Q: What are the two sequences?

A: The target is a DUF4156 domain-containing protein from Polaromonas, possibly just one domain of it: MAGLAALLSACVAPGSQLESPPQTVQLDGHAYRVEQITASTWSAQAPRHLPDGPQKKANLVRAIEKASSCKVTDSSYGAGGVALNAQVDCGSRLKN

The starting design is an 82-residue minibinder: MEKERKILKKYIEEVEEFKAYQEAYKKARRAKDYDFMRIIKKALKRDLSRFFEENGLDVSEDSPEMKELMKEIMKGYLESDN

Predicted complex (target, then binder):
């Protein structure tokens, strides 16, 4: 069965990074939008009215850490400076 | 590197996340988001290293074996973008 629908009927793992809907994280009274891109790669956006600066960047990192329950280890702003993209480290939590 | 390639083939065939890395990488490349491309490559290397360990092979992210495998993977990603 090489069909698209049957492709992973048995094996689409829970927590597939492609299934994660955007989440909202409240920080400093503002809603940050967070999205999982892969198991360890995330993106966050701040409300557009917030001024650029270190506080906004810090809250983008915190939003990803809260949504993922993992520590951000590398990050960069995407094109246009609207979203922060990050790699997280969740440690080895399998087999505990 | 026969053991490493066998396990890599298993990862590619069995772990759907490999395609998610490919799609994210291609999207970042089209946007010329080179920092994000770097982030995605690092994430893939870490995931592969852990997969190798789970399959009984110690291939670290910085090993010569991993560097060779990543070259092959990235070459395949770029060729599939045509």
């Amino acid at each position: 069965m090489a069909g698209l629908a049957a492709l992973l009927s048995a094996c689409v793992a829970p927590g597939s990074q492609l299934e994660s809907p955007p989440q909202t994280v409240q920080l400093d009274g503002h809603a940050y939008r967070v999205e999982q891109i892969t198991a360890s790669t995330w993106s966050a956006q701040a409300p557009r009215h917030l001024p650029d600066g270190p506080q906004k960047k810090a809250n983008l990192v915190r939003a990803i850490e809260k949504a993922s329950s993992c520590k951000v280890t590398d990050s960069s702003y995407g094109a246009g400076g609207v979203a922060l993209n990050a790699q997280v480290d969740c440690g080895s939590r399998l087999k505990n | 590197m026969e053991k490493e390639r066998k396990i890599l083939k298993k990862y590619i065939e069995e772990v759907e996340e490999f395609k998610a890395y490919q799609e994210a990488y291609k999207k970042a490349r089209r946007a010329k988001d080179y920092d994000f491309m770097r982030i995605i490559k690092k994430a893939l290397k870490r995931d592969l290293s852990r997969f190798f360990e789970e399959n009984g092979l110690d291939v670290s992210e910085d090993s010569p074996e991993m560097k060779e495998l990543m070259k092959e993977i990235m070459k395949g990603y770029l060729e599939s973008d045509n």

Q: Where is the site?

A: It spans target strand residues I37, T38, T41, T73 to Y77 and N85 to D89, with loop residues including A39, S40, G78 and A79. Structures here are modeled, so every binding effect is a prediction. Each candidate makes swaps in the best binder so far, the incumbent.

Q: After E17K/K42L, does the binder attach better?

A: No, it is predicted to attach less well. The swaps reverse a charge in helix 2 and remove one in helix 3. Neither this candidate nor the start is placed reliably on the target, so contacts cannot explain the difference.

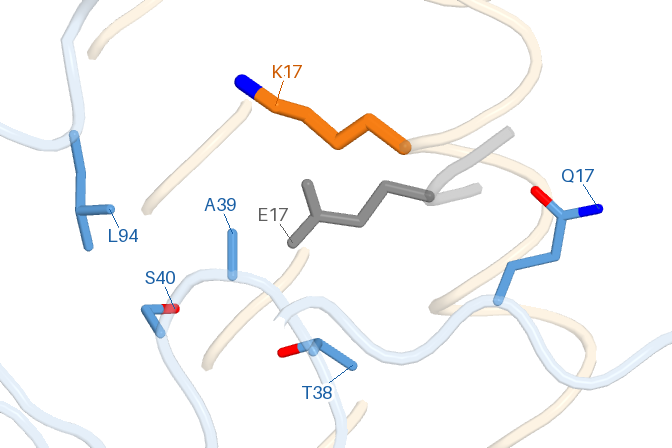
E17K near target T38, A39 and S40, with the old side chain gray, the new one orange and target residues blue. Here and below, any dashes link polar atoms that lie close in one sampled model; only those that persist from model to model count as bonds in the text.

Q: Is E16I/D33I a gain or a loss?

A: A predicted loss. Acids in helix 2 and a loop become hydrophobic, but the binder's placement remains too uncertain to say why that hurts.

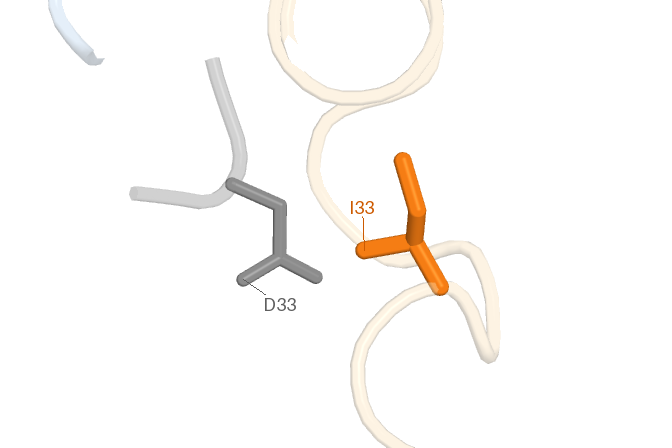
D33I, with the old binder laid onto the new pose and no target residue close enough to draw.

Q: Does E17N/A43E strengthen binding?

A: No, predicted binding gets weaker. Helix 2 loses an acid and helix 3 gains one, again with no dependable interface to interpret.

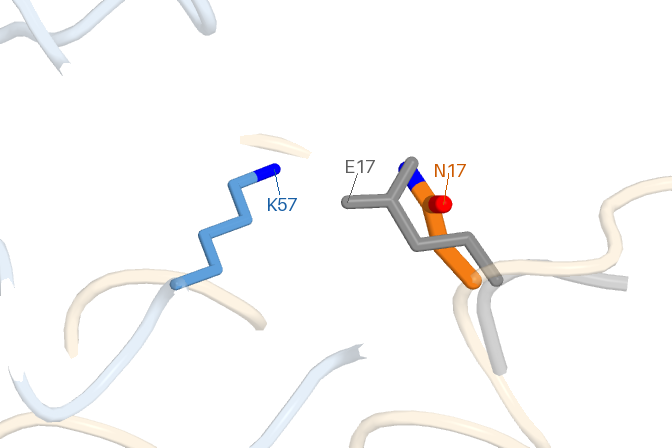
E17N near target K57, with the old binder laid onto the new pose.

Q: Does A43S/Y77I improve attachment?

A: Yes, greatly in the prediction, and this becomes the incumbent. The binder now has a defined position. Its S43, in helix 3, hydrogen-bonds to target T41 and the backbone of target S40, which alanine's methyl group cannot do. I77, in helix 4, makes no lasting target contact. The small hydroxyl is a plausible cause, though neither swap is tested alone.

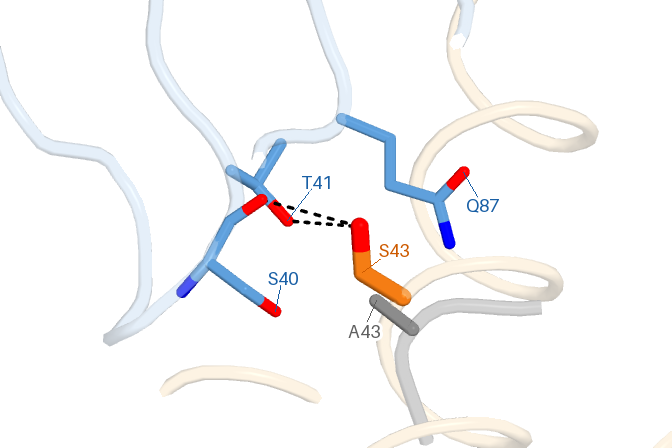
A43S beside target S40, T41 and Q87.

Q: Is E17L/F36Y a gain or a loss?

A: A large predicted loss. Binder E17 rests against target T38 and A39 and hydrogen-bonds to the A39 backbone; leucine keeps none of this. In helix 3, F36 lies against target I37 and N85, while tyrosine retains only N85. Either loss could matter.

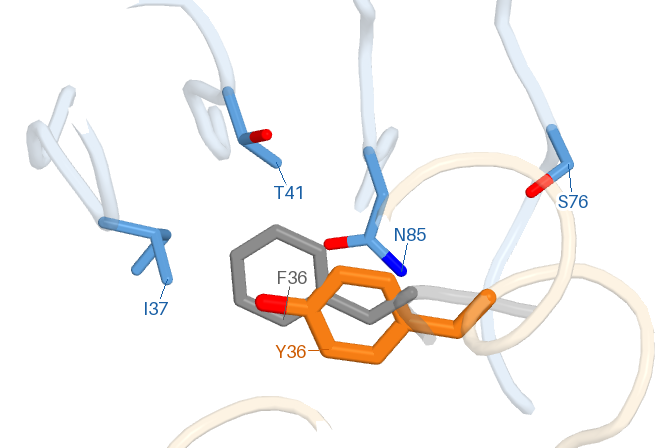
F36Y among target I37, T41, S76 and N85.

Q: Does P64K/G76E strengthen binding?

A: Yes, predicted binding strengthens, and both swaps join the incumbent. These helix 4 positions have no persistent target contact before or after. Replacing proline and glycine may steady the helix, but that is an inference from general chemistry.

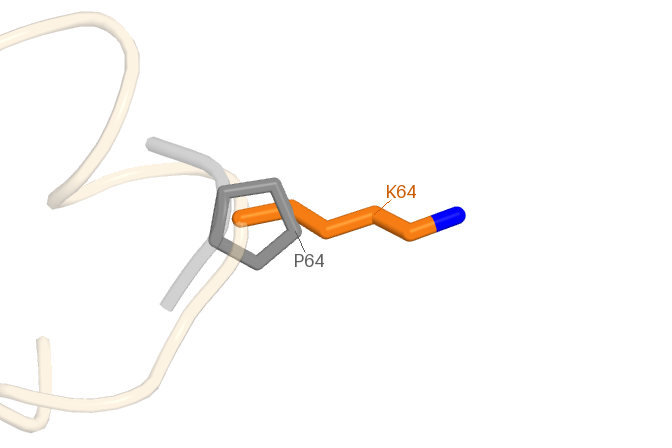
P64K, with no target residue close enough to draw.

Q: With A24E/R50M, does the binder attach better?

A: No, less well in the model. In helix 2, E24 presses against target I37, which alanine only grazes. In helix 3, methionine trades R50's salt bridge with target D89 for contact with target S92 and R93. Binder D47 gains a salt bridge to R93, and F36 reaches target T41. Perhaps the lost D89 bridge, or an acid beside hydrophobic I37, outweighs these additions.

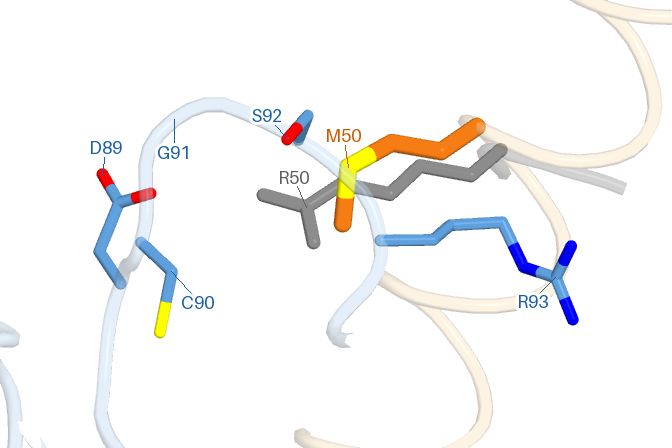
R50M near target D89, S92 and R93.

Q: Is R38P/I40T a gain or a loss?

A: A heavy predicted loss, and the binder's placement becomes unreliable. In the incumbent, binder R38 forms a salt bridge with target D74 and I40 brushes target T41. Proline removes the charge and probably disrupts helix 3, while threonine offers less hydrophobic surface.

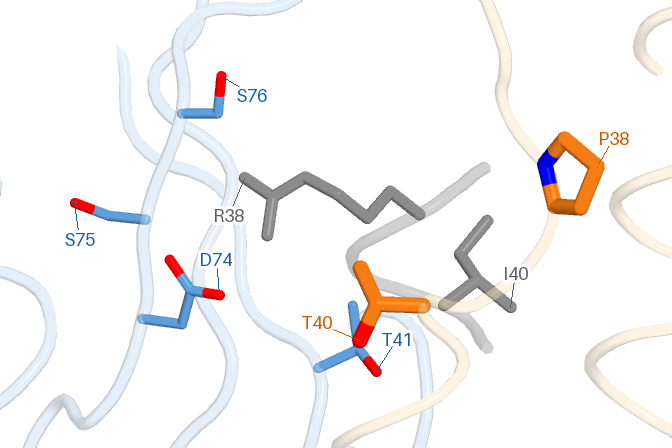
R38P/I40T near target T41 and D74, with the variant laid onto the earlier design's pose.

Q: Does A20L/R50I strengthen binding?

A: No, predicted binding stays about the same, and the incumbent stands. In helix 2, A20 skims target I37 and T38, whereas leucine settles against target L18. I50 gives up the D89 salt bridge and only grazes target R93. Either the hydrophobic contact compensates or that bridge matters little.

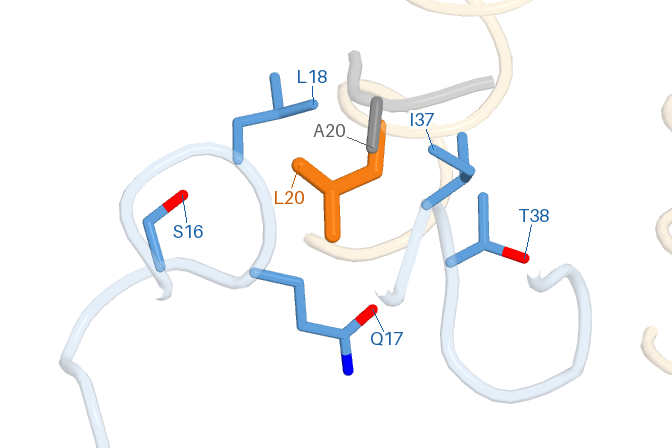
A20L near target L18, I37 and T38.

Q: After I40L/R46Q, does the binder attach better?

A: Yes, it is predicted to, making this the incumbent. Both swaps are in helix 3. Leucine sits firmly against target T41, where isoleucine makes only glancing contact. R46 hydrogen-bonds to target T73 and leans on target Q87; glutamine instead hydrogen-bonds to Q87 and the target V88 backbone. An amide, both donor and acceptor, seems suited to this strand, though the credit cannot be divided.

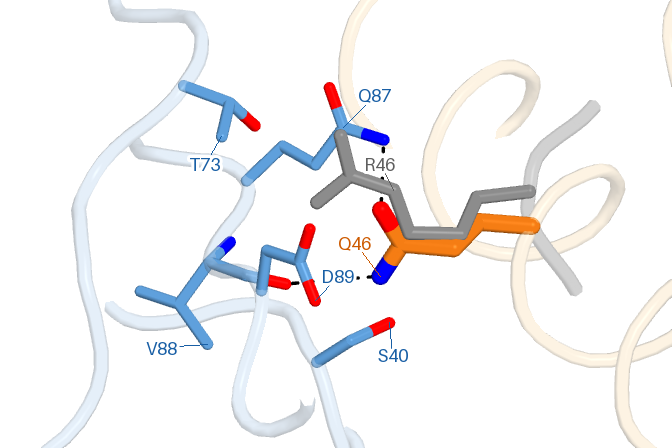
R46Q beside target T73, Q87 and V88.

Q: Is K42N/D47K a gain or a loss?

A: A large predicted loss. Binder K42 lies along target D74 and Q87, with a salt bridge to the former and a backbone hydrogen bond to the latter. Short, neutral asparagine scarcely reaches Q87. Also in helix 3, D47 hydrogen-bonds to target S40, while lysine just brushes target K95, a like charge. Despite some new contacts elsewhere, binder Y21 and Q46 lose their bonds to S40 and Q87 respectively, suggesting wider disruption.

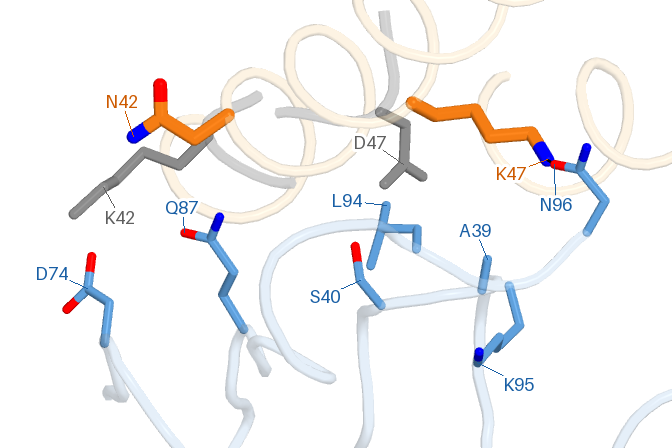
K42N/D47K near target S40, D74, Q87 and K95.

Q: Does Y21H/K42Q strengthen binding?

A: No, modeled binding weakens. Binder Y21, in helix 2, hydrogen-bonds to target T38 and S40; histidine stays against T38 but makes neither bond. Q42 hydrogen-bonds to target D74 and Q87 but cannot form a salt bridge. Binder I39 also loses contact with target D74 and A86. Tyrosine's reach and lysine's charge may both count.

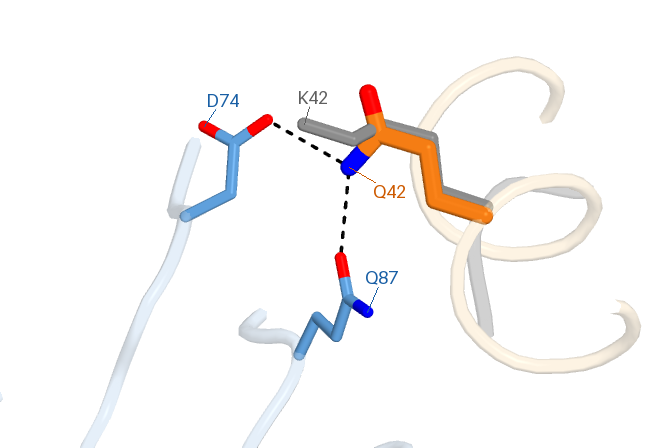
K42Q beside target D74 and Q87.

Q: Does E17K/F36W improve attachment?

A: No, predicted attachment is much poorer. K17 moves to target L18, abandoning T38 and the A39 backbone bond. W36 keeps target I37 and N85 and adds T41, but binder D33 loses its packing against target G78 and A79, and I39 leaves target A86. The bigger ring may nudge its neighbors away, or the lost E17 bond may be responsible.

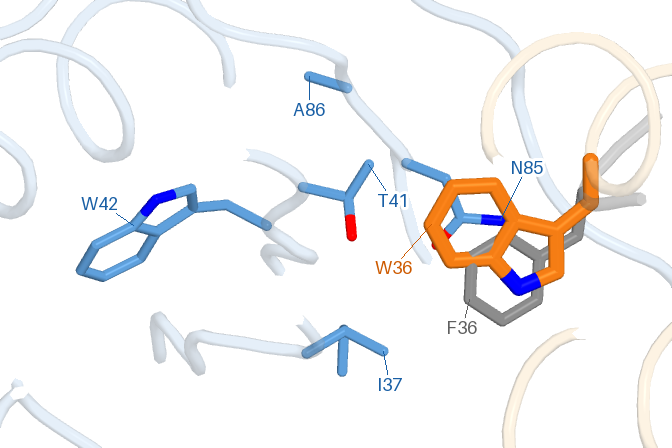
F36W among target I37, T41, W42, N85 and A86.

Q: Is F36E/R50K a gain or a loss?

A: A severe predicted loss, leaving no trustworthy placement. Lysine preserves the charge that R50 presents to target D89, while glutamate replaces the ring against target I37 and N85 with an acid. That harsher change is the likelier cause, though it is not isolated.

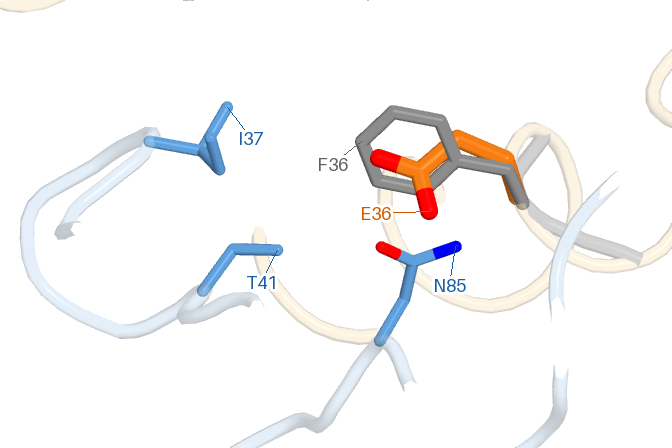
F36E near target I37, T41 and N85, with the variant laid onto the earlier design's pose.

Q: Does Y21F/D47R strengthen binding?

A: No, predicted binding gets far weaker. Phenylalanine still rests on target T38 but lacks the hydroxyl that bonds to T38 and S40. Arginine drops D47's bond to target S40 and finds no stable partner. Binder S43 also stops nestling against S40, so the network around that serine appears important.

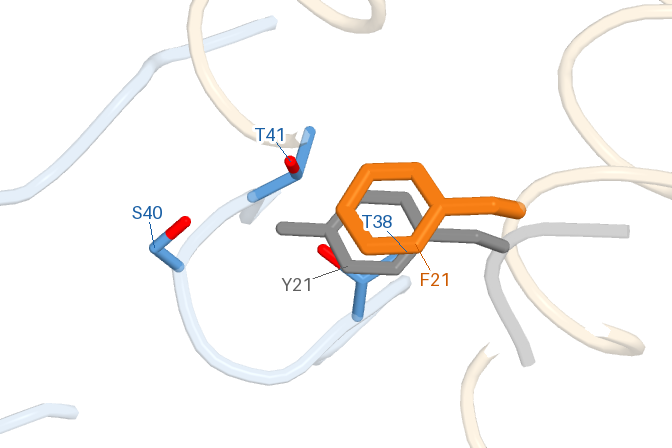
Y21F beside target T38, S40 and T41.

Q: After F36Q/S43T, does the binder attach better?

A: No, far less well in the prediction, and it sits differently. Q36 leaves target I37 and N85 to hydrogen-bond with target R62. T43 contacts target K57, abandoning serine's bonds to S40 and T41. Losing the ring or crowding in an extra methyl group could each dislodge the binder.

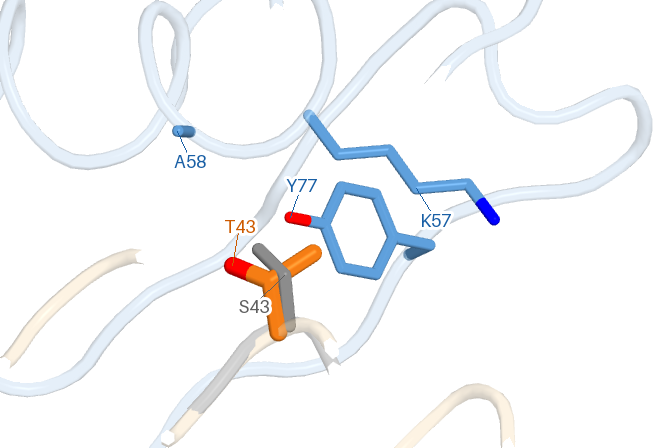
S43T near target K57, A58 and Y77, with the old binder laid onto the new pose.

Q: Which design is best overall?

A: The one carrying I40L/A43S/R46Q/P64K/G76E/Y77I. It is predicted to bind far better than the start, with a confidently modeled interface: MEKERKILKKYIEEVEEFKAYQEAYKKARRAKDYDFMRILKKSLKQDLSRFFEENGLDVSEDSKEMKELMKEIMKEILESDN

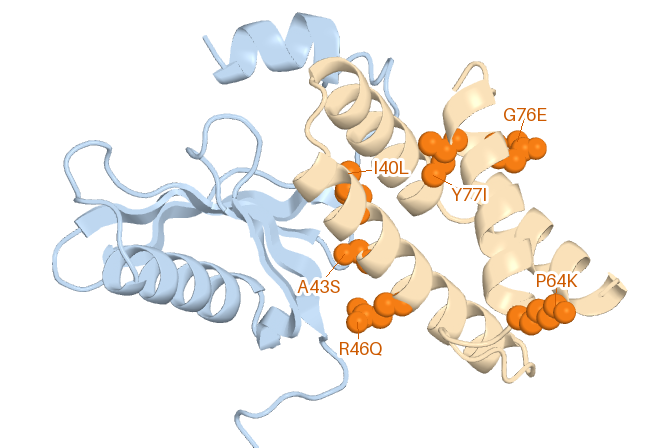
The final complex, with the target pale blue, the binder pale orange and side chains that differ from the start as orange spheres.

Q: What does this target want from a binder?

A: The predictions favor a helix laid along its strands, supported by a second helix, although paired swaps leave individual contributions uncertain.

Around target T38 to T41, they favor hydrogen-bonding side chains on the binder: acids at 17 and 47, tyrosine at 21 and a small serine at 43. Hydrophobic packing comes from binder F36 against target I37 and N85, I39 against D74, S75, A86 and Q87, and L40 against T41. Binder D33 holds the target loop at G78 and A79.

Target D74 seems to want positive charges, supplied by binder R38 and K42, while target Q87 and V88 suit glutamine at binder position 46. Binder R50 pairs with target D89 but appears more negotiable.

The predictions argue against replacing binder F36, even with another aromatic, reversing the charge at 17 or 47, removing Y21's hydroxyl, neutralizing K42 or putting proline into helix 3.